# A minibinder against an Aha1-like archaeal protein

The target was the Activator of Hsp90 ATPase homologue 1/2-like C-terminal domain-containing protein from Candidatus Nitrosarchaeum limnium: MKNELTVRKTVKISANASKVWDAITNPKVIKKYLFGTKVISTWKVGSEIIFEGNWEGKKFRDKGIIEKIEIQKLFQYTYWSIFSGMEDKKENYSLVTFELSGDDKTTKLTVSQKGFADKASQEHSDKGWRTVLQKIKVLLEE

The starting design was a 64-residue minibinder: QEPPLTYDDDIDEPGADAFADAYLRALRRAEANGDEEALKALKLLFFAFFYGLDVEKFRRLLRQ

Predicted complex (target, then binder):
Amino acid sequence: MKNELTVRKTVKISANASKVWDAITNPKVIKKYLFGTKVISTWKVGSEIIFEGNWEGKKFRDKGIIEKIEIQKLFQYTYWSIFSGMEDKKENYSLVTFELSGDDKTTKLTVSQKGFADKASQEHSDKGWRTVLQKIKVLLEE
Amino acid sequence: QEPPLTYDDDIDEPGADAFADAYLRALRRAEANGDEEALKALKLLFFAFFYGLDVEKFRRLLRQ
Repeated sequence: MKNELTVRKTVKISANASKVWDAITNPKVIKKYLFGTKVISTWKVGSEIIFEGNWEGKKFRDKGIIEKIEIQKLFQYTYWSIFSGMEDKKENYSLVTFELSGDDKTTKLTVSQKGFADKASQEHSDKGWRTVLQKIKVLLEE
Repeated sequence: QEPPLTYDDDIDEPGADAFADAYLRALRRAEANGDEEALKALKLLFFAFFYGLDVEKFRRLLRQ
């Protein structure tokens, strides 16, 4: 029986939800914590979201479809990368969800991703998400 | 001991951030020293892990 492998990470950030929301949806802020990664999107449900990286002059694009947006509360998109080793087909997309909760001084930011192909990928991505969340926390609390 | 089906934690808990803390310390050190080779390696490591890959496999995929 196959189980759906998941990563879920939560961090507390000493910033309000508006600031945290800006960090996960504003391409200018995203570049600061994702090594210059360019995000291209119209930010509408059903539209495409593109994450464009550059590796020694070559461009690489990860992509997905925005599934849910609830301003300052929920942001969810499907996600595929050529680096997954899987074909670009709907069944090979993972699902990424950002959730925000808290008060006017502190926001709990939770990211989850489900649909990993194997436990090694899950374990590696777990470390990646820990690093992303910590970079966001440091950026917003400086 | 069998790995969990879901990795679910609060990264503010003590001990939960050892990898992230070490990574961020190395990144700050490389930036402060202008160590471009270290920065390149840290970027590669970050994205290899973000994509669920080991570094050598990621490096090979970048060359295809």

The site combined a target helix, running roughly from Ala120 to Val138, with a neighboring aromatic patch formed by Phe35, Trp55, Phe60 and Phe83. The binder's helix 2 lay along the target helix, helix 4 met the patch, and helix 3 touched both. Its N-terminal segment made backbone hydrogen bonds with the target's Thr6, Arg8 and Thr10.

None of these binders was made or assayed, so all structures and binding effects are predictions. Each variant was built on, and compared with, the best design so far, called the current lead.

## The target helix and the end of binder helix 3

Glu2→Trp + Leu24→Ala gave a predicted loss against the starting design. Glu2 had formed a salt bridge with the target's Lys119, whereas tryptophan found no lasting partner. Leu24 had rested against target Gln134 and Lys135, but alanine only grazed Gln134. The binder also shifted on the target, and neither mutation could be singled out as the cause.

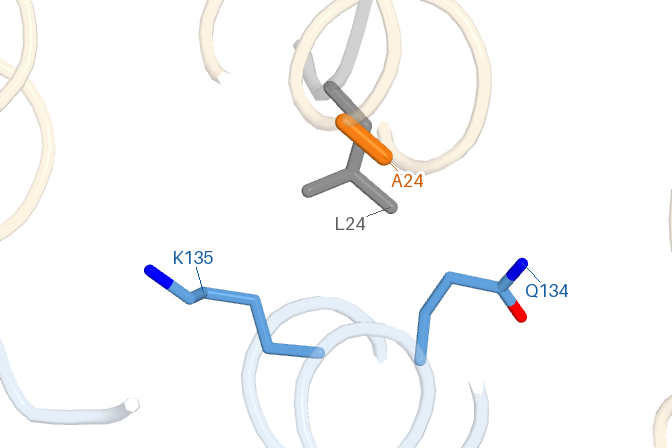
Leu24→Ala beside target Gln134 and Lys135, with the old side chain gray, the new one orange and target residues blue. Dashes in these pictures mark polar contacts in a single prediction; a bond that most other predictions lack is treated as absent in the text.

Ala20→Asn + Gly52→Pro was predicted to bind far worse. Ala20 had sat against the target's Arg130, and Gly52, in the loop after helix 3, had made a backbone hydrogen bond to target Ser121. The variant could not be placed reliably. Proline restricts the backbone and may have distorted the loop, although the larger residue at 20 could also have interfered.

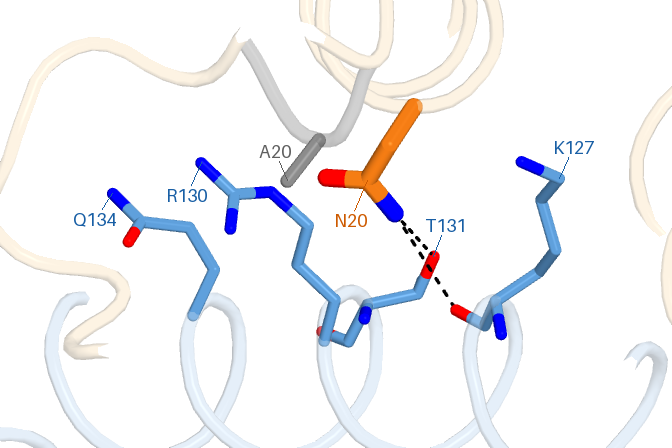
Ala20→Asn among target Lys127, Arg130, Thr131 and Gln134.

With Phe46→Thr + Gly52→Gln came a large predicted loss, and no dependable model of the complex. Phe46 had joined the two halves of the site, touching target Leu34 and Phe35 on one side and Thr131 and Val132 on the other. A small, polar threonine probably could not span that space, but its effect was entangled with the loss of the glycine.

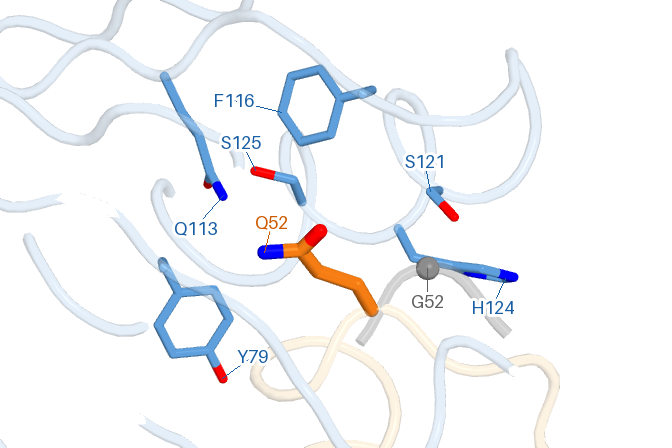
Gly52→Gln near target Tyr79, Phe116, Ser121 and His124.

Phe19→Ile + Tyr51→Phe was predicted to bind worse. Isoleucine gave up the contact between Phe19 and the target's Lys127. Without its hydroxyl, residue 51 lost the hydrogen bond to target Asp62 and the contact with Ser81, settling against Phe60 and Phe83. Binder Phe47 and Phe58 also came away from target Trp55, so the cost had several possible sources.

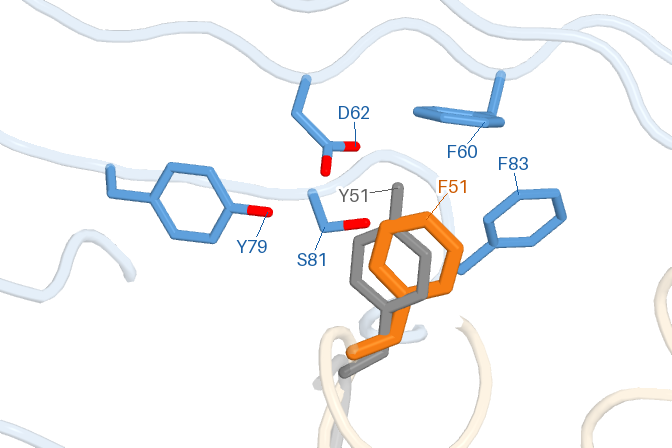
Tyr51→Phe with target Phe60, Asp62, Ser81 and Phe83.

Leu53→Glu produced a large predicted loss and left the binding mode uncertain. Leu53 had engaged the target only through a backbone hydrogen bond to His124, which did little to explain the result. Perhaps the leucine helped organize the binder's own loop, or a charge was poorly tolerated there.

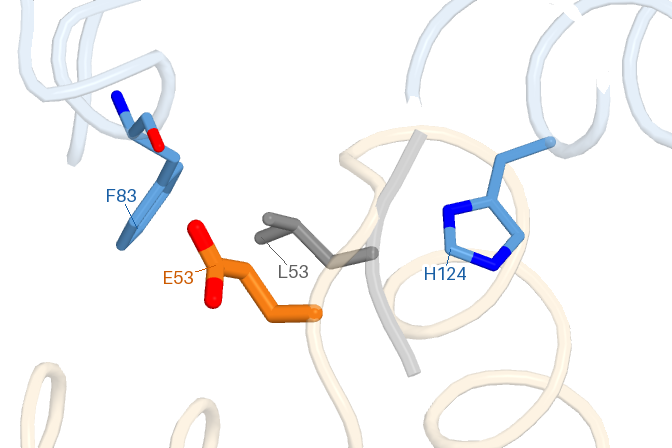
Leu53→Glu near target Phe83 and His124.

## Helix 4 on the aromatic patch

For Leu62→Tyr, predicted binding was far worse. The leucine had nestled against the target's Trp55, Phe60 and Phe83 while its backbone hydrogen-bonded to target Lys58. No convincing complex emerged with tyrosine, whose longer, rigid side chain may not have fitted among those rings.

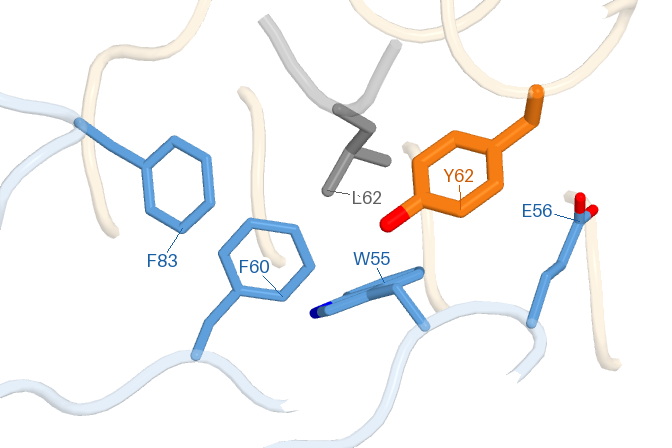
Leu62→Tyr, laid onto the earlier design's pose, with target Trp55, Glu56, Phe60 and Phe83.

## The N-terminal segment and the center of the site

Tyr7→Phe + Phe50→Leu brought a predicted gain and became the current lead. Residue 7 kept its backbone bonds to target Thr6 and Arg8 and its contacts with Gln122, Glu123 and Asp126. Leu50 still met the target's Trp129 and Val132, but added contact with Gly128 and a backbone hydrogen bond to Ser125. The smaller side chain seemed to seat more closely, though this pair alone could not assign the credit.

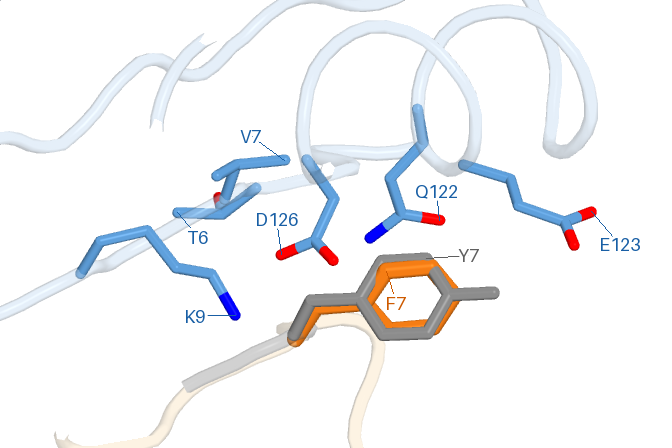
Tyr7→Phe alongside target Thr6, Gln122, Glu123 and Asp126.

Asp9→Leu was predicted to bind better and was carried forward. Asp9 had made backbone bonds with target Arg8 and Thr10 and, in the current lead, salt bridges with Lys9 and Arg130. Leucine kept none of them. Instead, binder Ala16 closed onto target Asp126, Lys127 and Arg130, suggesting that releasing this N-terminal attachment let helix 2 settle more favorably.

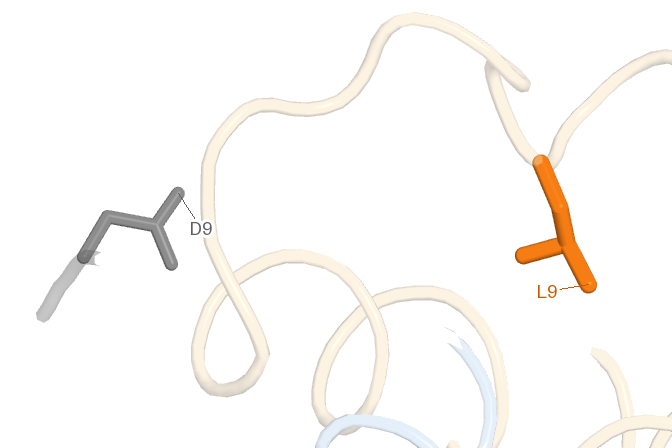
Asp9→Leu, with the old binder laid onto the new pose and no target residue close enough to draw.

Phe49→Val left predicted binding about the same and was not kept. Valine preserved the contact with target His124 and the backbone-to-backbone bond with Ser125, while exchanging Lys127 for Gly128. An aromatic ring was apparently dispensable here.

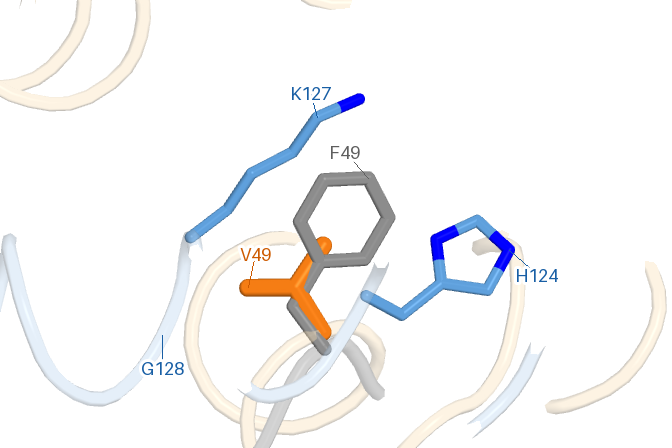
Phe49→Val beside target His124, Lys127 and Gly128.

## The faces of helices 2 and 3

Asp17→Gln made no appreciable difference to predicted binding, so the aspartate stayed. Its salt bridge with the target's Arg130 gave way to glancing contacts with Arg130 and Gln134. Surface ion pairs compete with water, which may explain why this one seemed worth so little.

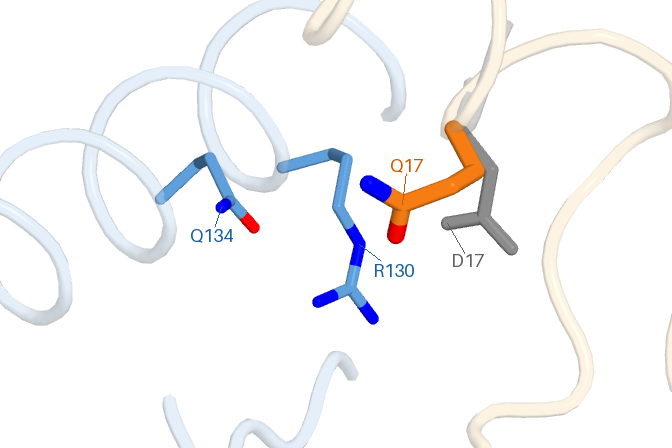
Asp17→Gln near target Arg130 and Gln134.

Tyr23→Val led to a large predicted loss. Both residues touched the target's Thr131, so the local contact did not account for it. Farther along helix 2, however, Ala16 separated from target Asp126 and Arg130. The bulky tyrosine may have helped hold the whole helix in position.

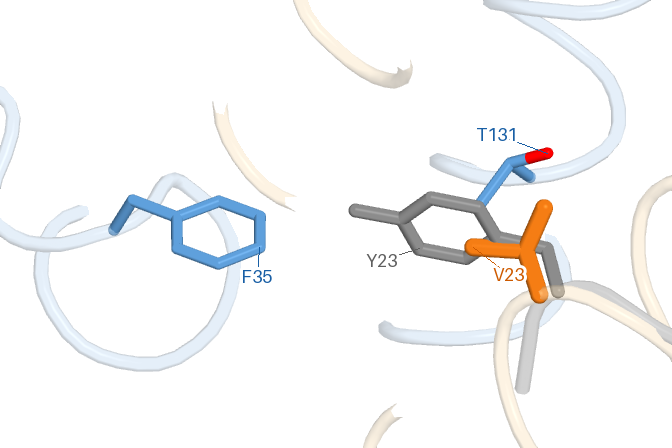
Tyr23→Val with target Phe35 and Thr131.

The Ala16→Trp + Lys43→Met variant was predicted to bind far worse, with no trustworthy placement. Ala16 had fitted against target Asp126, Lys127 and Arg130, probably leaving little room for an indole. Lys43 had lain across target Phe35 and Trp55 and donated a hydrogen bond to the Asn54 backbone. Methionine could mimic its hydrocarbon stem but not its amino group, so either mutation was a plausible cause.

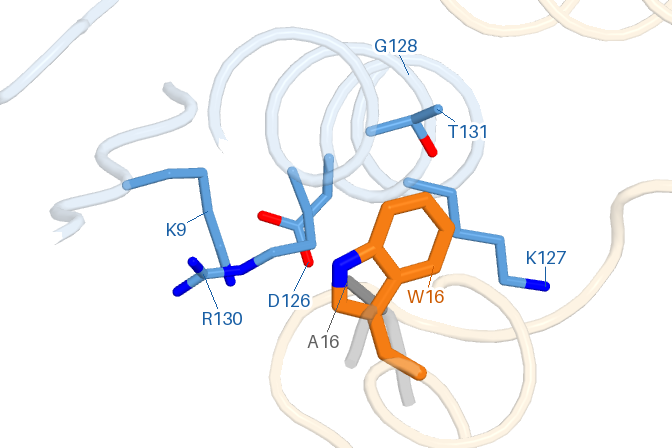
Ala16→Trp, laid onto the earlier design's pose, near target Asp126, Lys127 and Arg130.

Combining Lys43→Gly + Tyr51→Phe resulted in a large predicted loss. Gly43 scarcely reached the target's Phe35 and Trp55 and made no bond to Asn54, while Phe51 again forfeited the bond to target Asp62. Binder Ala16 lost its contacts too. Glycine might also have loosened helix 3, but the two mutations were not separated.

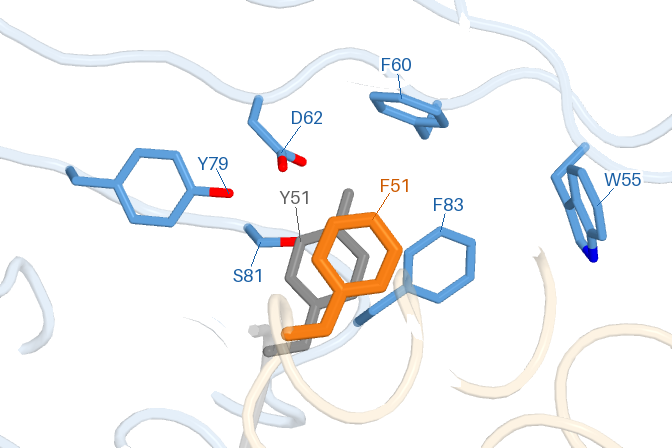
Tyr51→Phe among target Trp55, Phe60, Asp62 and Phe83.

Phe47→Leu was essentially neutral in the prediction, and the current lead stood. The ring had contacted target Phe35 and Trp55, whereas leucine merely brushed Phe60. Meanwhile, binder Lys40 gained contact with target Trp55 and a salt bridge with Glu56, which may have compensated.

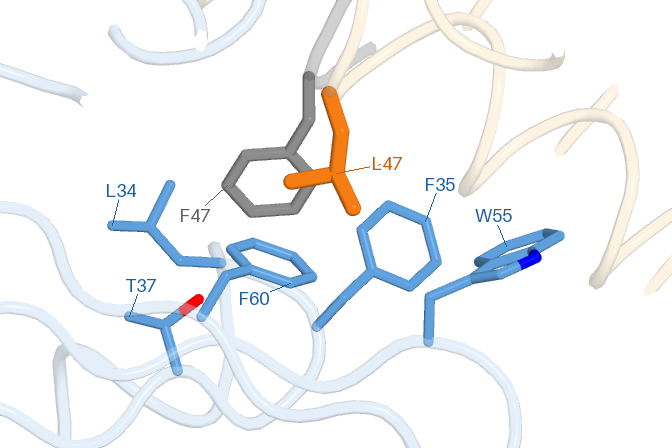
Phe47→Leu facing target Phe35, Trp55 and Phe60.

## Packing along the length of the target helix

Leu24→Gln + Leu50→Met was predicted to bind worse. Glutamine only skimmed the target's Gln134, Lys135 and Val138, where leucine had packed against the first two. Met50 retained target Gly128, Trp129 and Val132 as neighbors but lacked the backbone bond to Ser125. Weaker nonpolar packing at 24 was a reasonable explanation, without excluding a cost at 50.

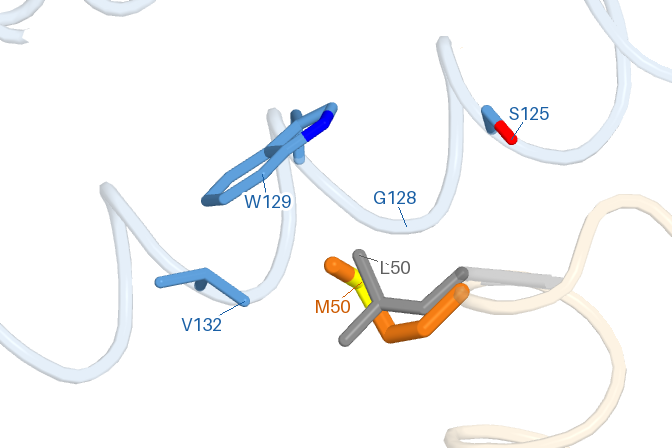
Leu50→Met against target Ser125, Gly128, Trp129 and Val132.

Leu24→Met + Phe58→Tyr yielded a predicted gain, and both mutations entered the current lead. The longer methionine held target Gln134 and Lys135 and extended to Val138. Tyr58 stayed on target Phe83, although both it and binder Phe47 left Trp55. Binder Lys40 took up contact with that tryptophan and paired with target Glu56. The benefit could have come from the added reach, the rearrangement, or both.

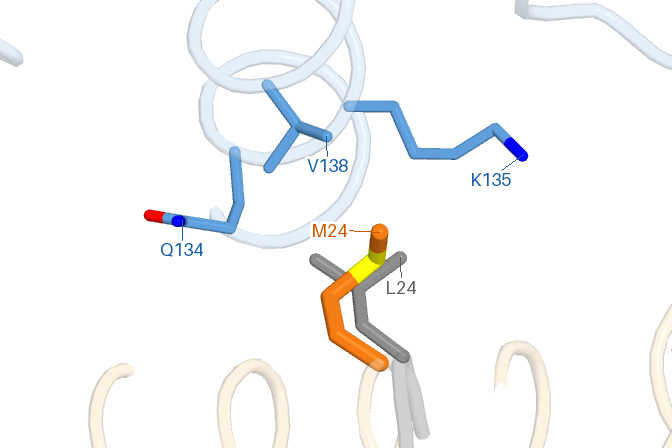
Leu24→Met beside target Gln134, Lys135 and Val138.

Leu50→Phe, a return to the starting residue, caused a large predicted loss. Leucine had touched the target's Gly128, Trp129 and Val132, but the ring kept only Gly128. Binder Ala16, Met24 and Lys40 also lost contacts. This single mutation showed a preference for leucine in the current lead, probably through shape, and suggested that it had contributed to the earlier predicted gain.

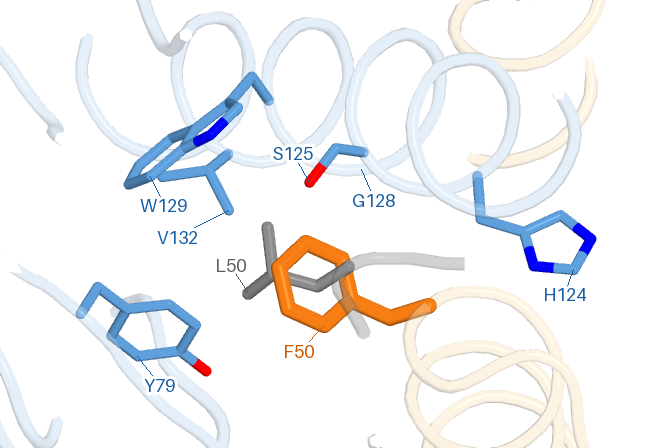
Leu50→Phe near target Ser125, Gly128, Trp129 and Val132.

Ala16→Ser + Phe46→Trp was predicted to bind far worse and gave no well-defined complex. Ala16 had adjoined target Asp126, Lys127 and Arg130, while Phe46 had been surrounded by target Leu34, Phe35, Thr131, Val132 and Lys135. Tryptophan may have overfilled that space, though a penalty from the polar serine could not be ruled out.

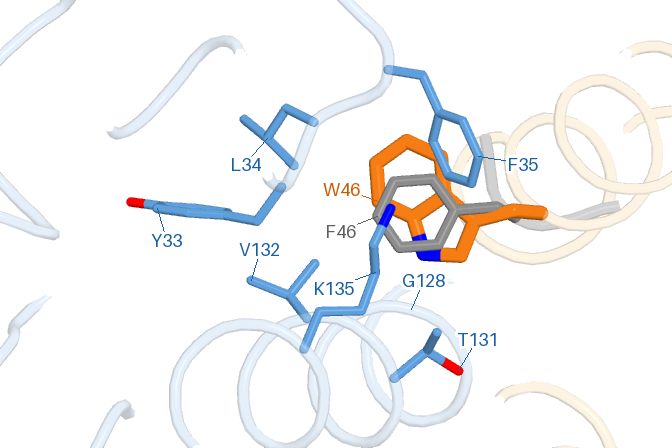
Phe46→Trp among target Leu34, Phe35, Thr131, Val132 and Lys135.

Gly52→Ser carried a large predicted loss. Serine kept the backbone bond to target Ser121 and even added packing against Phe116 and Ser121, while binder Met24 slipped off target Val138. These contacts hardly explained so large an effect. Since the proline and glutamine variants had also fared badly, the loop may have needed glycine's small size or backbone freedom.

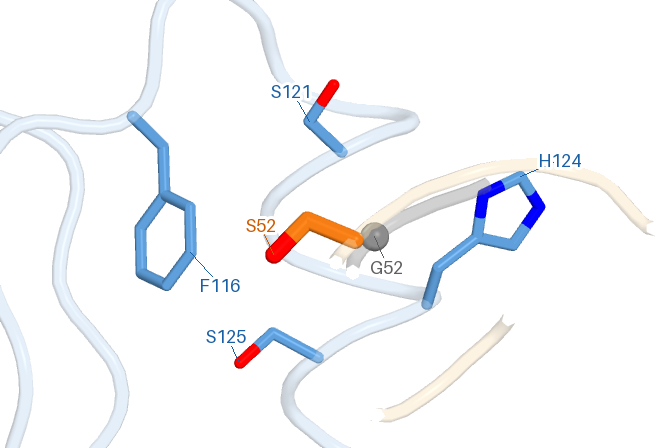
Gly52→Ser with target Phe116, Ser121, His124 and Ser125.

## The interface as a whole

The best design carried Tyr7→Phe + Asp9→Leu + Leu24→Met + Phe50→Leu + Phe58→Tyr and was predicted to bind far better than the start. Its confidently modelled interface ran through helices 2, 3 and 4 and adjoining loops, with no contacts from the N-terminal segment.

Its sequence was: QEPPLTFDLDIDEPGADAFADAYMRALRRAEANGDEEALKALKLLFFAFLYGLDVEKYRRLLRQ

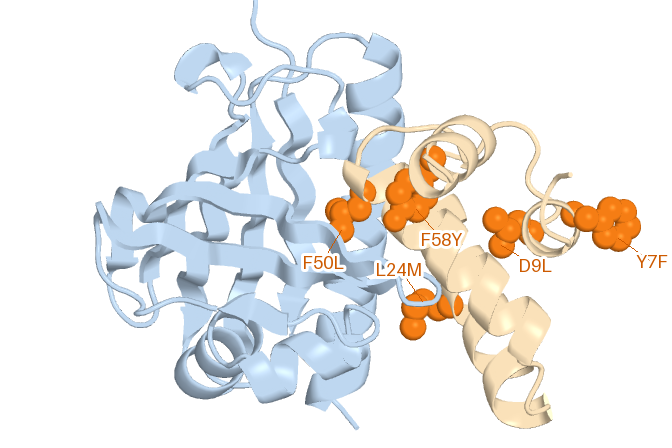
The final complex, with the target pale blue, the binder pale orange and side chains that differ from the start as orange spheres.

The predictions favored a closely fitted hydrophobic center, with binder Phe46 bridging the target's Phe35 loop and helix, Leu50 against target Trp129 and Val132, and glycine at 52. Along helix 2, they favored a large tyrosine at 23, and the best design had alanines at 16 and 20 and a long nonpolar residue at 24. On the aromatic patch, leucine suited binder position 62. Lys43 and Tyr51 combined packing with hydrogen bonds to target Asn54 and Asp62, respectively. The evidence for positions 16, 20, 24, 43, 46 and 51 came only from paired mutations and was correspondingly weaker.

The predictions argued against replacing binder Gly52, putting glutamate at 53, shrinking Tyr23, or placing aromatic rings at 50 or 62. They tolerated glutamine at 17, leucine at 47 and valine at 49, and favored giving up the salt bridges of Asp9. Overall, they rewarded side chains sized to fit the target helix and aromatic patch more than added bulk or peripheral charge pairs.